# Side-chain swaps in a minibinder against a DUF4279 protein

The target was a DUF4279 domain-containing protein from Gammaproteobacteria.

Target sequence: MCAFLFFYGRQRYAALAIFSSALGPFMGAFEYSQATLRIFGDDLIPEDVSNLLGGTATKSKKKGDEDVSKISGKVRIAKTGSWHFQAKKREPEDLNAQIEAILSQLTSDLAIWKKLYQSYKVDMFCGLFMGNWNDGFSLSPEIMLALGQRGIVLSLDVYSGSDD

Starting binder: MKRLIFRLLLPREDYEPLKDDDAFTIEMKGNKAIVIIEDELAAIAVEYFNEDWDMELLSEEEIPN

Predicted starting complex, target first:
């Protein structure tokens, strides 16, 4: 464990960088994880994105599309176009496997990815769901390189477990 | 009325469209959603949230109107 446990984040000061190598990939794992490749744009046509990427969206909408509630019949209007490609949930967390599963099903042509991130907002949106007071994860060099080469923003959303 | 508690299987942002529905209220808390809904609609809602929204039912509780 790191010897600097009590001096940062709560109090002041000092010595800071409390955490570093002591927080290796084998700290408490997140209870589960989810990864979704997301592409947004007002002029996005889902079929065109699917054709460019060589994959079928898990969920997609054109701006103006209607979504009808099965409970109330309320109609919701999409405020922008979107194209989502979801990995299967992993429990316990395995974000590397989820990102790998997504990218391996889509084109490896970096010129296509460049067209996408120049025209649209593109991210890998990752949910990390805590099971413990202190959980950690890591990304492999291969996954980091793959995301960087494709201009994909890594977006992390970390959720506490129970608030009981 | 019923209080339904679900475990979320997607990032919280993906559930934002559900907040705009007059048939129930939904509040996100940590990795869970808390839904308040009329008794008559609860069974349909459990099926809808599980099948269409990737939510896992954890508990169901009758509450006063």

All structures and outcomes here came from computed predictions of the interface, not from measurements.

## The interface loops and neighbouring strands

Swapping the binder's aspartate 21 to threonine was predicted to be strongly deleterious. In the starting design, which served as the first template, this loop aspartate hydrogen-bonded to the target's Ser69 and Ser72 and formed a salt bridge with its Arg76. Threonine has no charge to offer the arginine, but the variant could not be placed reliably on the target, so its contacts were unknown.

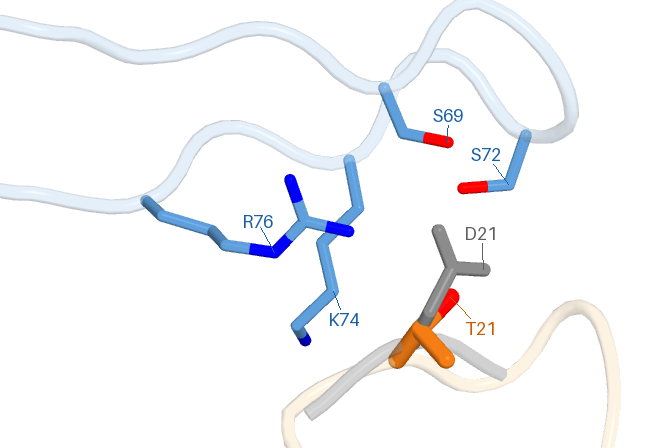
Aspartate 21 to threonine, overlaid on the template's pose, with the old side chain gray, the new one orange and target Ser69, Ser72, Lys74 and Arg76 blue. Here and below, any dashes link polar atoms that lie close in one sampled model; the text counts only contacts that most of the models share.

A variant combining leucine 10 to phenylalanine with lysine 32 to serine was predicted to bind more weakly. Loop residue 10 moved from the target's Gln86 to its His84, and binder Arg7 came off target Tyr32. Strand residue 32 only grazed the target before and after. The bulkier ring may have shifted the fit, though neither swap was isolated here.

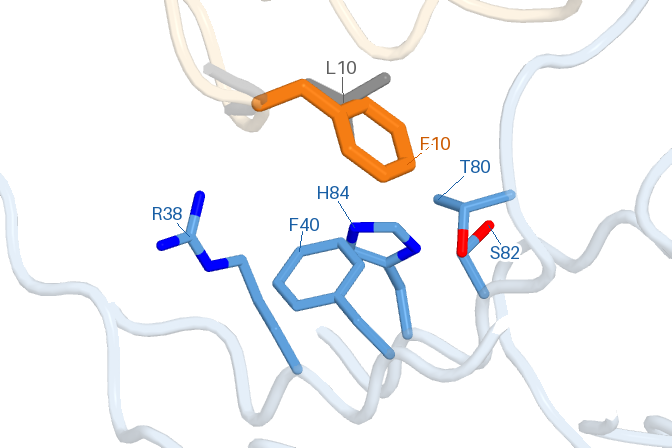
Leucine 10 to phenylalanine near target Arg38, Phe40 and His84, with the old binder overlaid on the new pose.

Changing lysine 32 to tyrosine together with isoleucine 37 to valine was predicted to weaken binding greatly. Both original residues lay on the binder's third strand, Lys32 brushing target Gly161 and Ser162, and Ile37 brushing target Ile71. No dependable bound arrangement emerged, and such marginal contacts did not explain the drop.

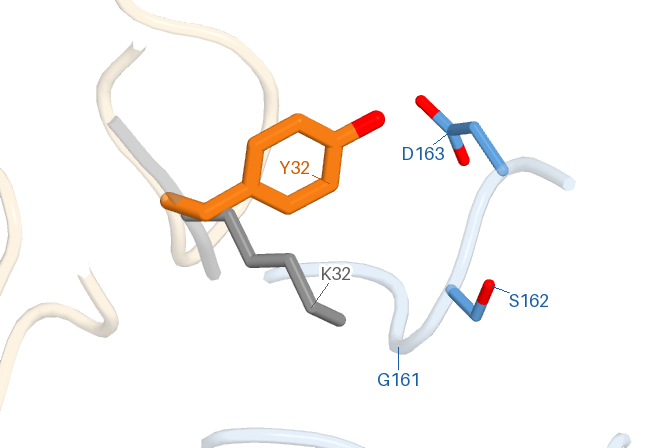
Lysine 32 to tyrosine, overlaid on the template's pose, beside target Gly161, Ser162 and Asp163.

Arginine 7 to isoleucine, on the first strand, was predicted to be neutral. Arginine had rested against target Tyr32 and paired with Glu91, while isoleucine made no lasting contact. Because the arginine also sat near the target's positively charged Lys89, relief from repulsion may have offset the loss. The starting design remained the template.

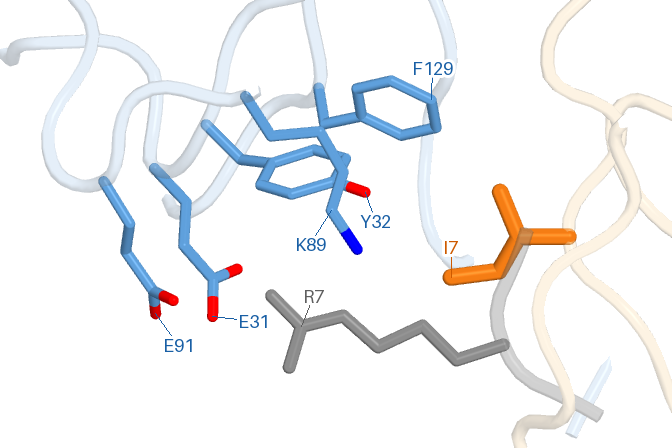
Arginine 7 to isoleucine, with target Tyr32, Lys89 and Glu91.

The variant carrying leucine 8 to serine and proline 17 to leucine was predicted to bind more tightly. Loop residue 8 lost its backbone hydrogen bond to target Tyr32, while residue 17, in the first helix, traded a backbone hydrogen bond to target Arg76 for packing against it. Binder Leu9 gained contact with target Tyr32 and Phe129, and binder Leu10 made a backbone hydrogen bond to target Tyr159. The loop may have settled better, but neither swap could be credited alone. Both entered the template.

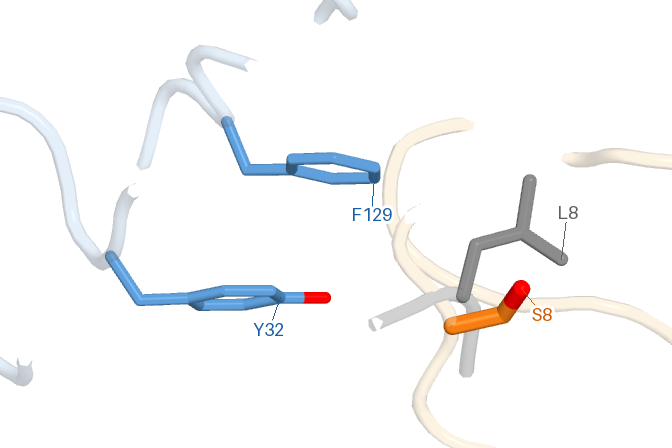
Leucine 8 to serine, with target Tyr32 and Phe129.

## Around the target's Ile71 loop

Alanine 23 to glycine was predicted to be neutral and was set aside. The binder's loop alanine had leaned on target Ile71 and Ser72, which glycine, lacking the methyl group, hardly reached. Binder Leu41 and Phe49 also left Ile71, perhaps balanced by new contacts from binder Leu9 to target Gly127 and Tyr159.

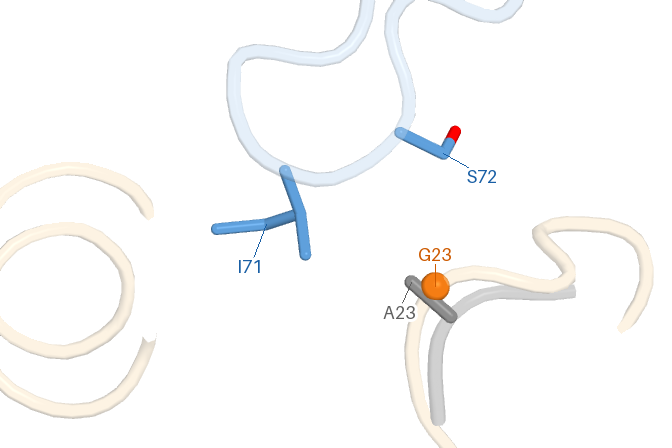
Alanine 23 to glycine beside target Ile71 and Ser72.

With arginine 7 to tryptophan and alanine 45 to tyrosine, the binder was predicted to bind far more weakly. Arg7 had engaged target Tyr32 and Glu91, and Ala45, on the second helix, had sat against target Ile71. Either large ring might have crowded the interface, but the modelled complex was too uncertain to tell.

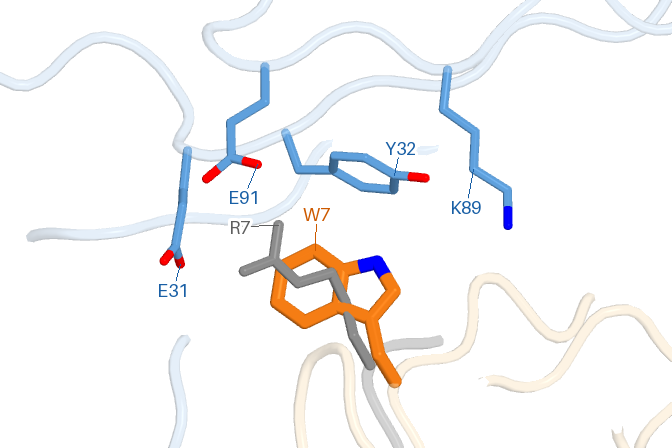
Arginine 7 to tryptophan, with target Glu31, Tyr32, Lys89 and Glu91.

Swapping phenylalanine 49 to methionine, also on the second helix, left predicted binding about the same. The flexible methionine only skimmed target Ile71, where the ring had packed, and binder Glu51 gained a salt bridge to target Lys70. The ring seemed dispensable, although the template kept it.

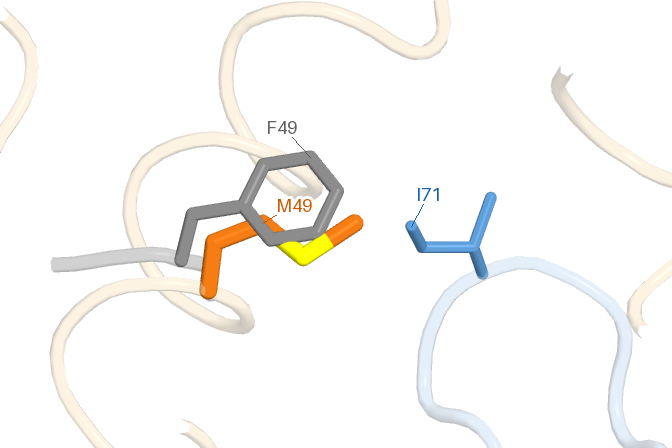
Phenylalanine 49 to methionine beside target Ile71.

On this template, aspartate 21 to threonine was predicted to be strongly deleterious, as before. Threonine made only glancing contact with target Ser72, and the hydrogen bonds to the target serines and the salt bridge to Arg76 were gone. A lone hydroxyl apparently could not replace a carboxylate, which can accept hydrogen bonds while pairing with a positive charge.

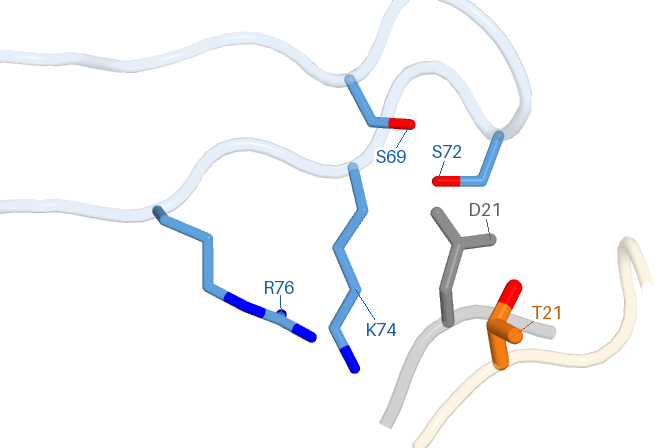
Aspartate 21 to threonine among target Ser69, Ser72, Lys74 and Arg76.

Aspartate 21 to tyrosine gave a variant predicted to bind much more weakly. The ring lay against target Arg76 but reproduced none of the aspartate's polar bonds, and binder Asp20 lost its salt bridge to target Lys74. Like the threonine result, this suggested that the site needed a compact, negatively charged group.

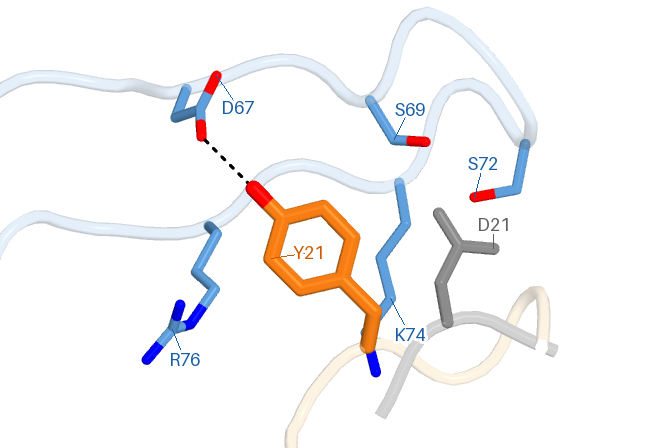
Aspartate 21 to tyrosine, with target Ser69, Ser72, Lys74 and Arg76.

## The target strands bearing Gln86, Phe125 and Tyr159

Changing aspartate 54 to phenylalanine was predicted to be deleterious. The loop aspartate had scarcely reached target Gln86, whereas the ring packed against Thr58, Lys59 and Gln86. Meanwhile, binder Leu9 shifted from target Tyr32 and Lys89 to Gly127 and Tyr159. Added packing among polar residues may not have repaid that rearrangement.

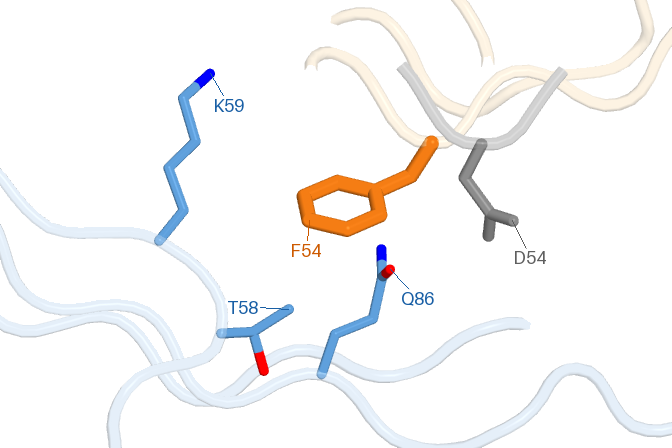
Aspartate 54 to phenylalanine, with target Thr58, Lys59 and Gln86.

Leucine 9 to glutamine was predicted to be beneficial and joined the template. This loop leucine had touched target Tyr32, Gln34, Lys89 and Phe129. Glutamine instead lay along Phe125, Gly127, Phe129 and Tyr159 and hydrogen-bonded to Asp157. It probably suited the site because its stem could pack among aromatic rings while its amide donated a hydrogen bond to the carboxylate. Binder Asn31 also gained a hydrogen bond to the backbone of target Met130.

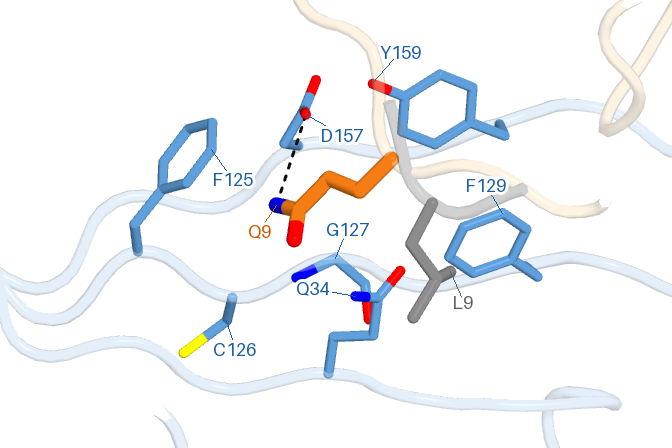
Leucine 9 to glutamine among target Phe125, Gly127, Phe129, Asp157 and Tyr159.

With leucine 10 to phenylalanine as its only swap, the next variant was predicted to bind more weakly. The ring reached target Gln86 and Phe125, but the backbone hydrogen bond to Tyr159 disappeared, and binder Arg7 lost its hold on target Tyr32, Glu91 and Phe129. Although binder Pro11 and Arg12 gained contacts, both Phe10 variants suggested that the ring displaced this segment unfavourably.

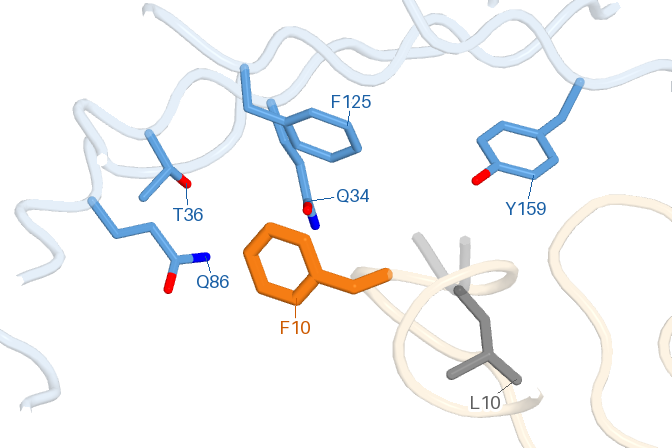
Leucine 10 to phenylalanine, with target Gln86, Phe125 and Tyr159.

## The binder's first helix and contact loops

Aspartate 20 to asparagine, in the first helix, was predicted to be neutral and was not kept. Packing and a salt bridge with target Lys74 gave way to a backbone hydrogen bond with the same lysine. Charge seemed to matter much less here than at neighbouring Asp21.

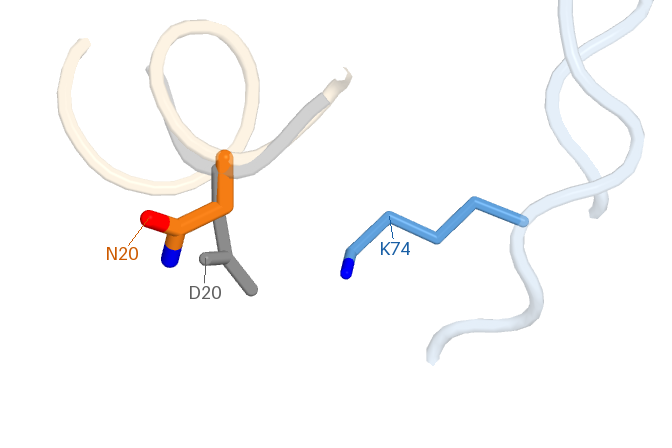
Aspartate 20 to asparagine beside target Lys74.

Pairing asparagine 31 to tyrosine with aspartate 54 to tryptophan made little difference to predicted binding. Tyr31 kept the loop's backbone pairing with target Ser160 and added packing on Tyr159 and Gly161, but lost the bond to Met130. Trp54 exchanged the aspartate's polar links, by then to target Gln86 and Lys89, for packing on Thr58, Lys59, His84 and Gln86. Gains and losses may have cancelled, and neither swap was retained.

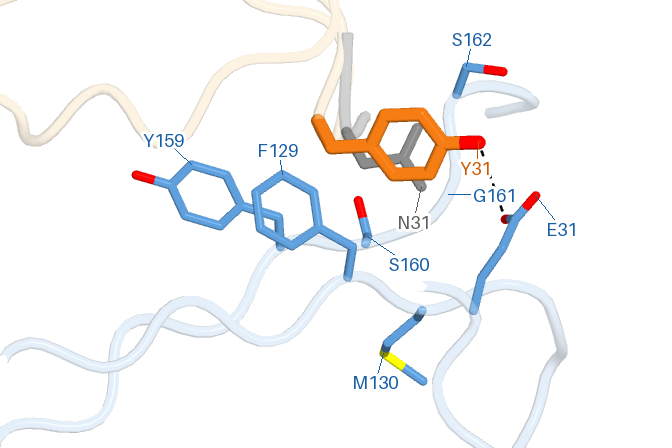
Asparagine 31 to tyrosine, with target Glu31, Phe129, Met130, Tyr159 and Ser160.

Alanine 23 to glycine, now alongside Gln9, was predicted to be beneficial and became part of the template. Packing against target Ile71 dwindled to a light touch, and binder Ala45 and Phe49 lost contact with it too, so the contacts did not explain the gain. Glycine's backbone freedom may have helped only once Gln9 was present, since the same swap had been neutral with Leu9.

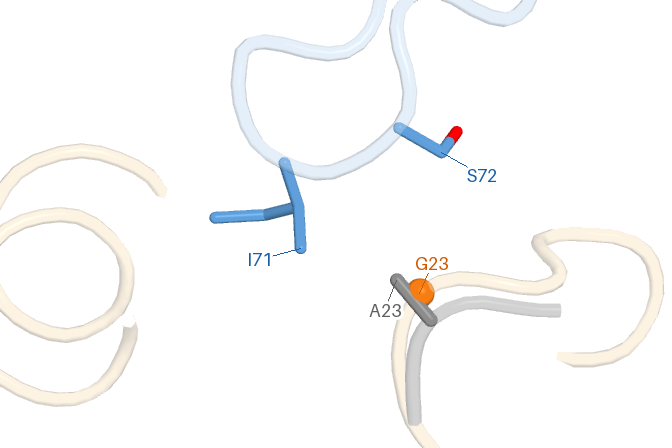
Alanine 23 to glycine, with target Ile71 and Ser72.

## The target surface around Tyr32 and Phe129

A variant with arginine 7 to valine and glutamine 9 to histidine was predicted to bind far more weakly. Valine still touched target Tyr32 but could not pair with Glu91. Histidine kept the aromatic neighbours and bonded to the backbone of target Gly127, yet lost glutamine's hydrogen bonds to Gln34 and Asp157. The earlier tolerance of isoleucine at position 7 made histidine the likelier cause, though the swaps were not separated.

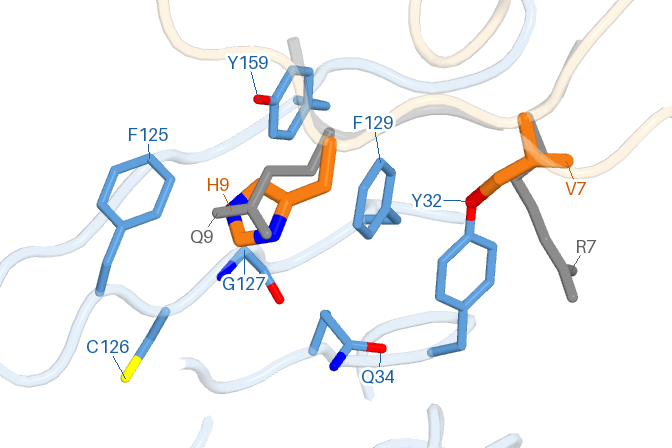
Glutamine 9 to histidine and arginine 7 to valine, with target Tyr32, Gln34, Phe125, Gly127 and Phe129.

Glutamine 9 to glutamate was predicted to be strongly deleterious. Despite its similar shape, glutamate left target Phe125, Gly127 and Tyr159 and turned toward Tyr32 and Lys89, forming a salt bridge with the lysine. The hydrogen bonds to Gln34 and Asp157 vanished. Most likely, replacing a hydrogen-bond donor with a negative charge drove the side chain away from the target's Asp157.

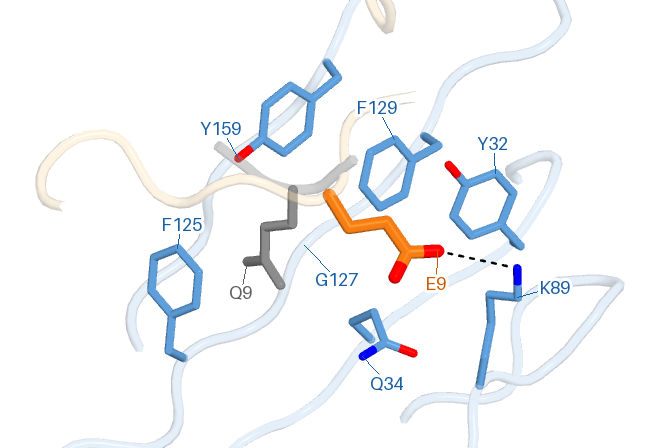
Glutamine 9 to glutamate, with target Tyr32, Gln34, Lys89 and Phe129.

## The interface as a whole

The best design carried leucine 8 to serine, leucine 9 to glutamine, proline 17 to leucine and alanine 23 to glycine. It was predicted to bind far more tightly than the start, with a confidently modelled interface.

Final binder: MKRLIFRSQLPREDYELLKDDDGFTIEMKGNKAIVIIEDELAAIAVEYFNEDWDMELLSEEEIPN

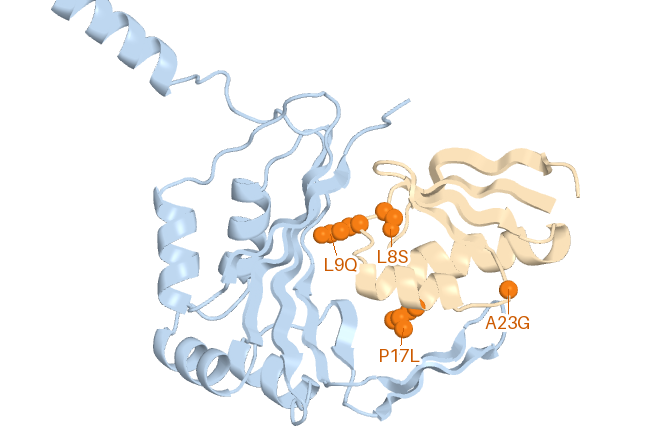
The final complex, with the target pale blue, the binder pale orange and the side chains that differ from the start as orange spheres.

The predictions favoured a binder anchored by well-matched polar side chains. At position 9, that meant a neutral amide lying among target Phe125, Phe129 and Tyr159 while bonding to Gln34 and Asp157. At position 21, it meant an aspartate facing target Ser69, Ser72 and Arg76. They also favoured leucine at 10, Ser8 and Leu17 as a pair, and glycine at 23 once Gln9 was present. Binder Asn31 paired with the backbone of target Ser160, and binder Phe24 and Tyr48 covered target Ile71, although those rings were never varied.

Positions 7, 20 and 49 each tolerated a swap with little predicted change. The predictions argued against a negative charge at 9, losing the carboxylate at 21, and phenylalanine at 10 or 54, where extra packing came with weaker predicted binding.